The starting design was an antibody Fv directed at a cytochrome b5 heme-binding domain-containing protein from core chlorophytes.

Target sequence: MSLELTLDQLKAFDGSKPEGTIYISVKGVIYDVTSGSDFYGPGSGYHIFAGKEASRALALMSLKQEDCTGNLEGLTEAQLETLASWEAKFALKYQVVGRLLQVDAEGRAVWDYSSAAC

Starting design: VH: QVQLVQSGAEVKKPGASVKVSCKGSGYTSTIDFIHWVRQAPGQRLEWIGEIDPYFGVAYYNQKFKGRVTLTVDISASTAYMELSSLRSEDTAVYYCARESLRSDGTITIDVWGQGTLVTVSS VL: DVVMTQSPLSLPVTPGEPASISCRSSQSLVYSFGKTGLNWYLQKPGQSPQLLIYGASNRFSGVPDRFSGSGSGTDFTLKISRVEAEDVGVYYCMQQLGQPPTFGQGTKVEIK

Binder residues are labelled HC (heavy chain) or LC (light chain) and numbered sequentially along each chain. All structures and binding outcomes described here came from computation, and none was measured.

In the starting model, HC F55, V57 and Y59 of CDR-H2 covered a largely hydrophobic patch that included target F39, Y46, M61 and L63, while HC D52 hydrogen-bonded to target Y46. Along a neighboring target helix, HC F33 lay against target W86 and K89, and HC E99 and E50 formed salt bridges with target K89 and K93, respectively. CDR-L1 met the end of that helix and the loop beyond it, from target A91 to V96. Each candidate was built from, and compared with, the best design so far, called the parent.

## Candidate 1: HC V57G + LC Y31S

Combining HC V57G in CDR-H2 with LC Y31S in CDR-L1 left predicted affinity about the same. The valine had rested on target F39, G45 and Y46, and the tyrosine on target A91 and L92. Their smaller replacements kept only glancing contact, while LC F33 gained packing against target Y31. That gain may have offset the losses, but neither substitution was tested alone. The starting design remained the parent.

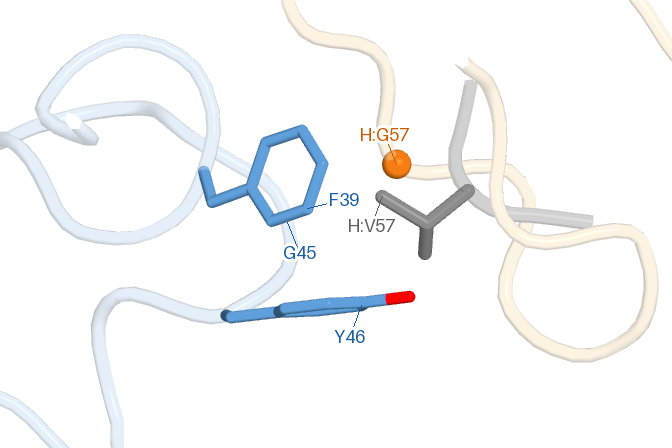
HC V57G beside target F39, G45 and Y46, with the old side chain in gray, the new one in orange and target residues in blue. In every panel, a dashed line is a polar contact in that particular model; the text counts only contacts that most of the models share.

## Candidate 2: HC F33L

HC F33L, in CDR-H1, was strongly disfavored by the calculation. The phenylalanine had packed against target W86 and K89, and with leucine the complex could not be modelled reliably. A flat aromatic ring offers a broad face to a tryptophan and to the hydrocarbon stem of a lysine, which branched leucine probably could not match. The parent was kept.

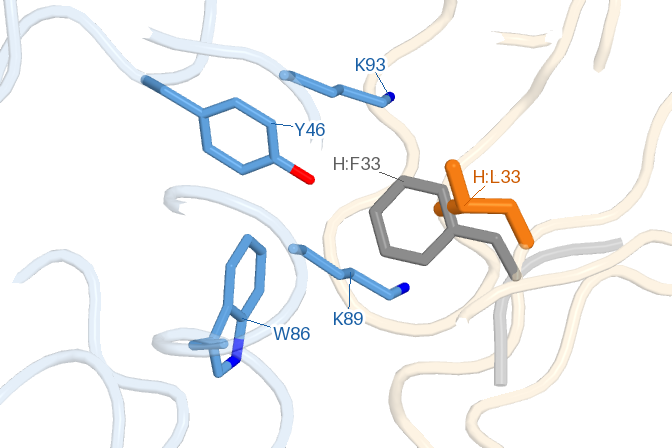
HC F33L with target Y46, W86, K89 and K93.

## Candidate 3: HC F55M

The CDR-H2 substitution HC F55M was expected to reduce affinity. The original ring lay among target Y46, M61, S62 and L63. No dependable binding geometry emerged for methionine, so its contacts were unknown. Although also hydrophobic, its flexible chain may have fitted this patch less well than a rigid ring. Phenylalanine stayed.

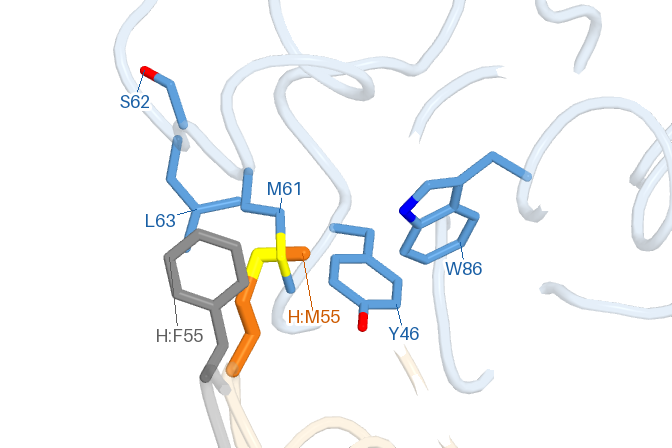
HC F55M with target Y46, M61, S62, L63 and W86.

## Candidate 4: HC Y54N + LC K35N

HC Y54N + LC K35N, in CDR-H2 and CDR-L1, was neither favored nor disfavored to any clear degree. HC N54 contacted target M61, as the tyrosine had. LC K35 had lacked a consistent partner, and its replacement only brushed target A91 and L92. Nearby, LC S32 gained a hydrogen bond to target Q95 and contact with target V96. New contacts thus brought no evident net benefit, and the pair was not adopted.

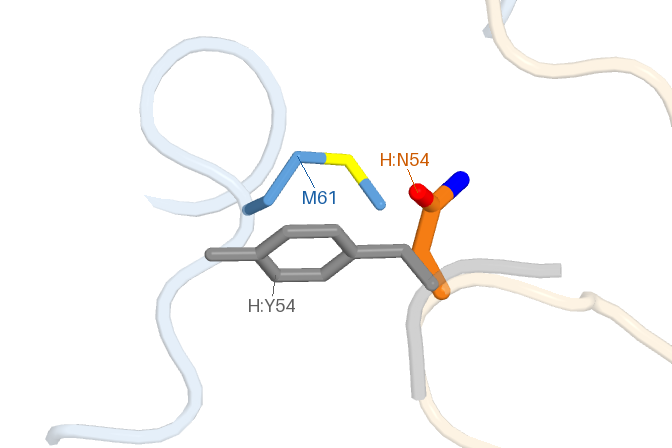
HC Y54N beside target M61.

## Candidate 5: LC L97H

LC L97H, in CDR-L3, was expected to enhance affinity. Leucine had only grazed target L92, whereas histidine packed against it and hydrogen-bonded to its backbone. LC Q96 also gained a backbone hydrogen bond with target K93, although the salt bridge from HC E50 to that lysine was lost. Carbonyls near the end of a helix often lack partners within it, which may explain why a ring able to donate a hydrogen bond suited this spot. This candidate became the parent.

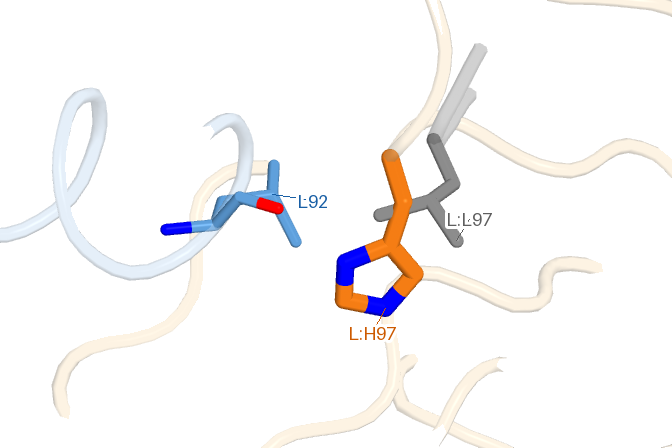
LC L97H beside target L92.

## Candidate 6: LC P101W

Another CDR-L3 substitution, LC P101W, was expected to reduce affinity sharply. The proline had made marginal contact with target K93, and the tryptophan variant could not be placed on the target with confidence. Proline restricts the backbone and may have held the loop in shape, or tryptophan may simply have been too large. The substitution was discarded.

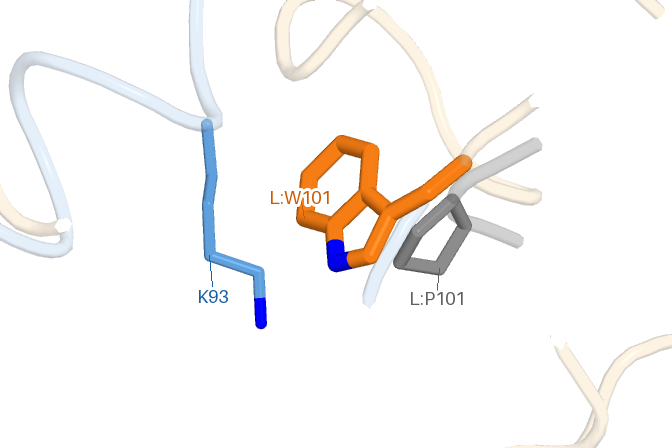
LC P101W beside target K93.

## Candidate 7: LC G37Q

LC G37Q, in CDR-L1, was disfavored by the calculation. Glycine had scarcely reached target L92. Now both the glutamine and LC K35 packed against it, and HC E50 regained its salt bridge with target K93. However, LC Q96 lost its contact with target L92 and its backbone hydrogen bond with target K93. The long side chain may have displaced CDR-L3 from a more useful position. The parent was unchanged.

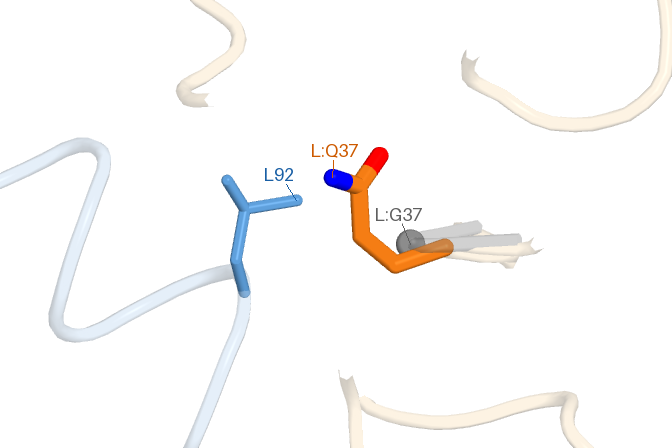
LC G37Q beside target L92.

## Candidate 8: LC Y31D + LC F33R

The CDR-L1 pair LC Y31D + LC F33R was favored by the calculation. In the parent, the tyrosine had contacted target Y94 and Q95, and the phenylalanine target Y31, A91 and V96. The replacements sat on the helix, aspartate against target A91 and L92 and arginine against target A88 and A91. Target K93 recovered its salt bridge with HC E50 and gained contact with LC Q99, but lost its hydrogen bond with LC Q96. HC I107 also lost its packing against target L92.

Neither new charge formed a salt bridge with the target, so the benefit may have come from reseating the loop. Both substitutions passed into the new parent, with their separate shares unresolved.

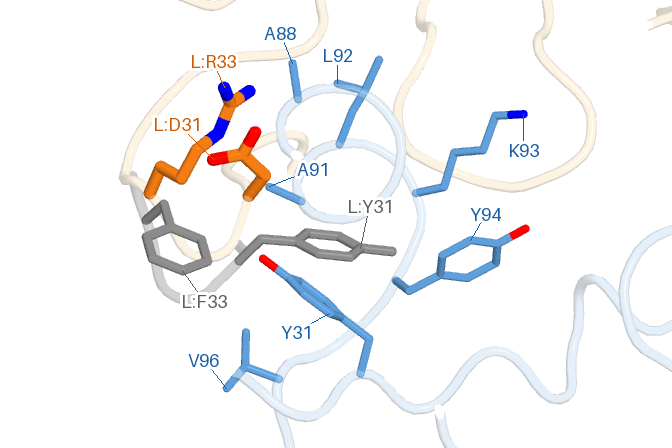
LC Y31D + LC F33R with target Y31, A88, A91, L92, K93, Y94 and V96.

## Candidate 9: LC S32T

LC S32T, between the two new CDR-L1 residues, was expected to reduce affinity. Serine had contacted target V96, and threonine reached both target Q95 and V96, so the contacts did not explain the result. The extra methyl group may have been awkward for the loop to accommodate. Serine was retained.

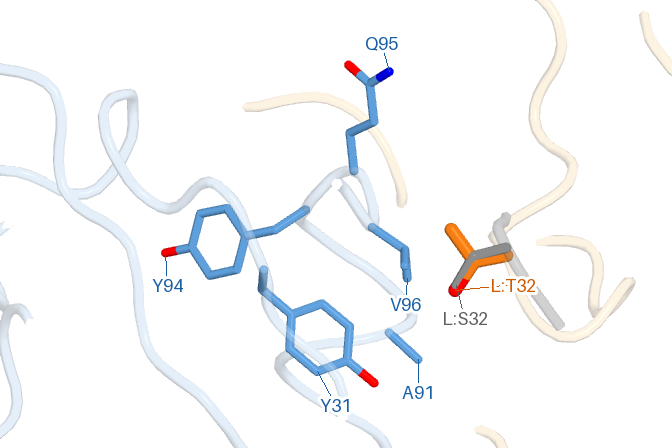
LC S32T with target Y31, A91, Y94, Q95 and V96.

## Candidate 10: LC S32F

At the same position, LC S32F was disfavored by the calculation. The ring kept serine's contact with target V96 and added target Y31 and A91, but LC D31 lost its packing against target L92. Added bulk plausibly shifted the loop on the helix at a cost that the new contacts did not repay. The parent stood.

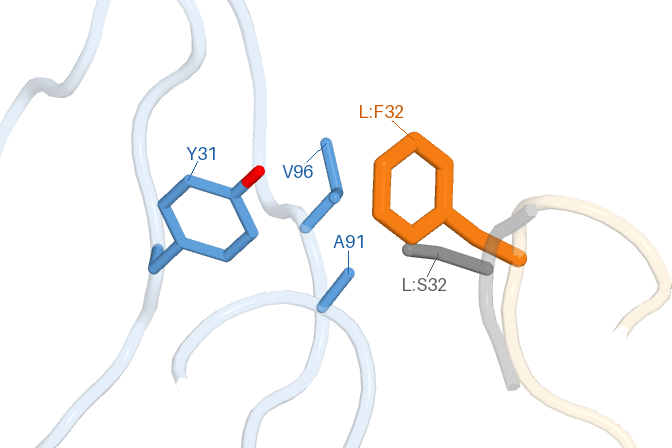
LC S32F with target Y31, A91 and V96.

## Candidate 11: LC R33V

With LC R33V in CDR-L1, affinity was expected to fall. Arginine had spanned target A88 and A91, roughly a helical turn apart, whereas valine reached only the latter. LC S32 gained hydrogen bonds to the backbone of target A91, apparently without making up the difference. Arginine's reach probably mattered, although a role for its charge could not be excluded. It remained in the parent.

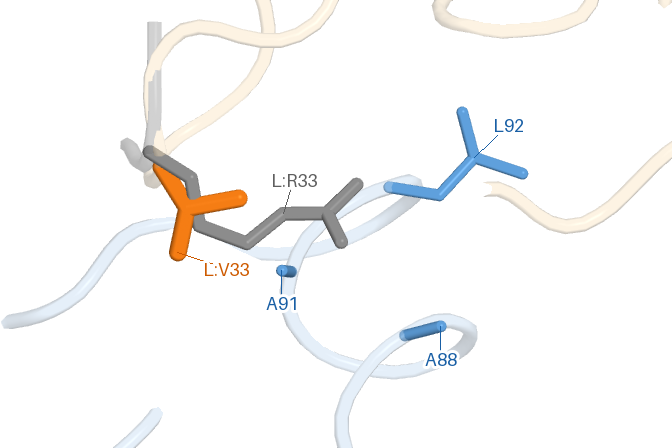
LC R33V with target A88, A91 and L92.

## Candidate 12: HC E99Q

HC E99Q, in CDR-H3, was expected to reduce affinity. The glutamate's salt bridge with target K89 gave way to faint contact. Because glutamine has nearly the same size and shape but is neutral, the comparison pointed to charge pairing as the useful feature. Glutamate was kept.

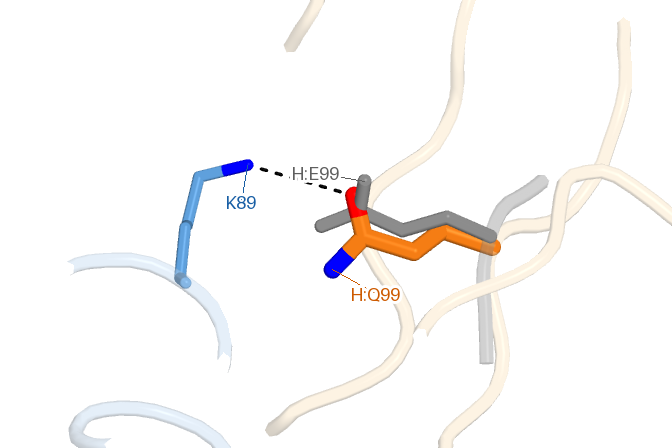
HC E99Q beside target K89.

## Candidate 13: HC V57N

HC V57N, in CDR-H2, was disfavored by the calculation. Asparagine preserved valine's contacts with target F39 and Y46 but not G45. HC F33 and E50 also lost packing against target F39, and HC D52 against target Y46, while HC F55 gained target W86 and HC I107 regained target L92. Since glycine had been tolerated here in candidate 1, albeit with a second substitution, the likelier problem was a polar amide disturbing the aromatic patch rather than the loss of valine itself. The parent was retained.

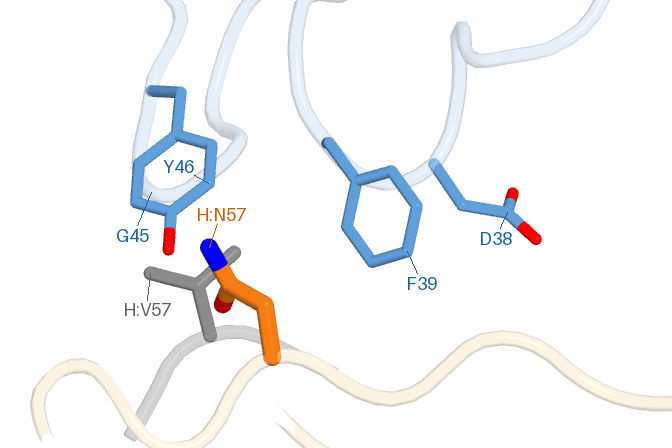
HC V57N with target D38, F39, G45 and Y46.

## Candidate 14: LC S32R

LC S32R, in CDR-L1, was expected to reduce affinity greatly. Arginine contacted target V96 just as serine had, while HC L101 lost contact with target A84. These changes hardly accounted for so large an effect. Together with the threonine and phenylalanine results, it suggested a position suited to a small side chain, with a positive charge next to LC R33 perhaps adding to the penalty. Serine again stayed.

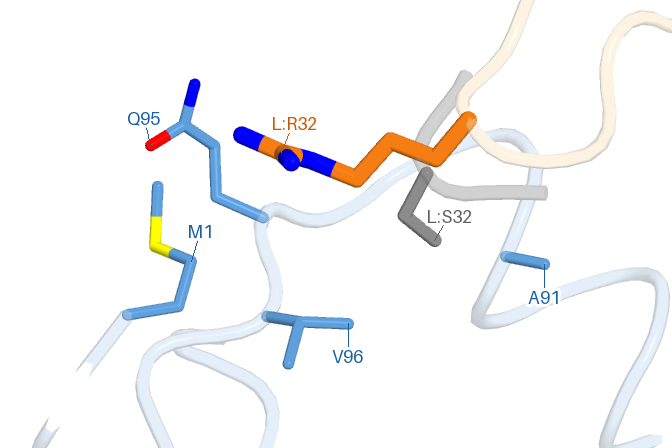
LC S32R with target M1, A91, Q95 and V96.

## Candidate 15: LC G37S

LC G37S, in CDR-L1, was favored by the calculation. Like glycine, serine only skimmed target L92, but HC I107 recovered its packing against that leucine. The benefit was therefore probably indirect: a small side chain may have steadied the surrounding loops without the displacement suspected for glutamine. This candidate became the parent.

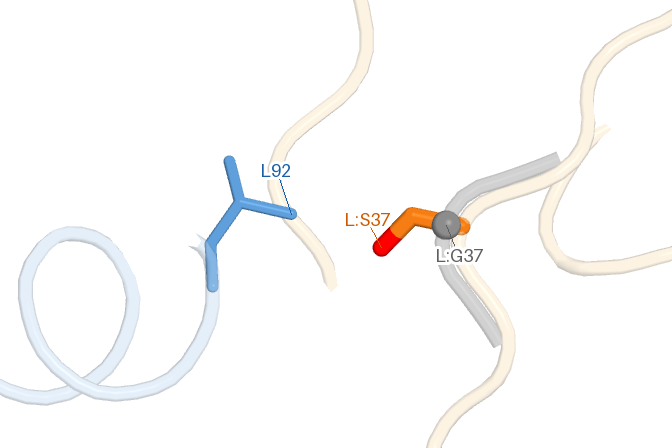
LC G37S beside target L92.

## Candidate 16: HC L101Y

The CDR-H3 substitution HC L101Y was expected to enhance affinity. Leucine had rested on target S85, whereas tyrosine extended along target E81, A84, S85 and A88. The short alanine and serine side chains on this helical face probably left a shallow platform for the ring, whose hydroxyl would tolerate an exposed edge. The substitution was carried forward.

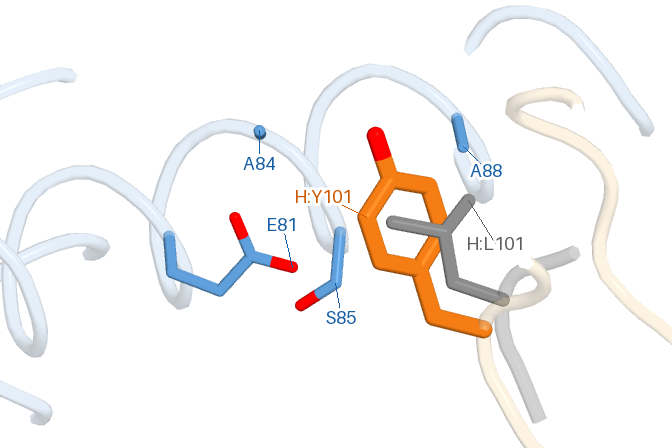
HC L101Y with target E81, A84, S85 and A88.

## The final design

Candidate 16 was the best design overall, carrying HC L101Y + LC Y31D + LC F33R + LC G37S + LC L97H. The calculation favored it strongly over the starting design and modelled its interface with confidence.

Final sequence: VH: QVQLVQSGAEVKKPGASVKVSCKGSGYTSTIDFIHWVRQAPGQRLEWIGEIDPYFGVAYYNQKFKGRVTLTVDISASTAYMELSSLRSEDTAVYYCARESYRSDGTITIDVWGQGTLVTVSS VL: DVVMTQSPLSLPVTPGEPASISCRSSQSLVDSRGKTSLNWYLQKPGQSPQLLIYGASNRFSGVPDRFSGSGSGTDFTLKISRVEAEDVGVYYCMQQHGQPPTFGQGTKVEIK

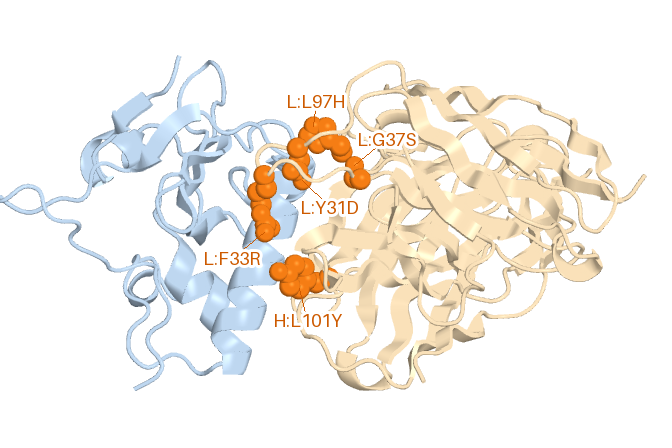
The final complex, with the target in pale blue, the binder in pale orange and side chains that differ from the start as orange spheres.

## What this target wants from a binder

The predictions favored an aromatic core, with HC F33 against target F39, W86 and K89 and HC F55 against target Y46, M61 and L63. Acidic residues surrounded it: HC E99 paired with target K89, HC E50 paired with target K93, and HC D52 hydrogen-bonded to target Y46, although only HC E99 was tested by substitution. Framework residues HC Y60 and K65, also untested, made polar contacts with target D38.

Along the helix spanning target E81 to K93, the calculation preferred a broad ring at HC 101 and a histidine at LC 97 that could hydrogen-bond to the backbone of target L92. In CDR-L1 it preferred aspartate at LC 31 together with a long arginine at LC 33, and small serines at LC 32 and LC 37.

The predictions argued against exchanging the core rings for nonaromatic side chains, neutralizing HC E99, placing asparagine at HC 57, enlarging LC S32, putting a long side chain at LC 37, or replacing LC P101 with tryptophan. Extra contact with the target loop at Q95 and V96 brought no predicted gain, whereas every favored candidate added contact along the helix.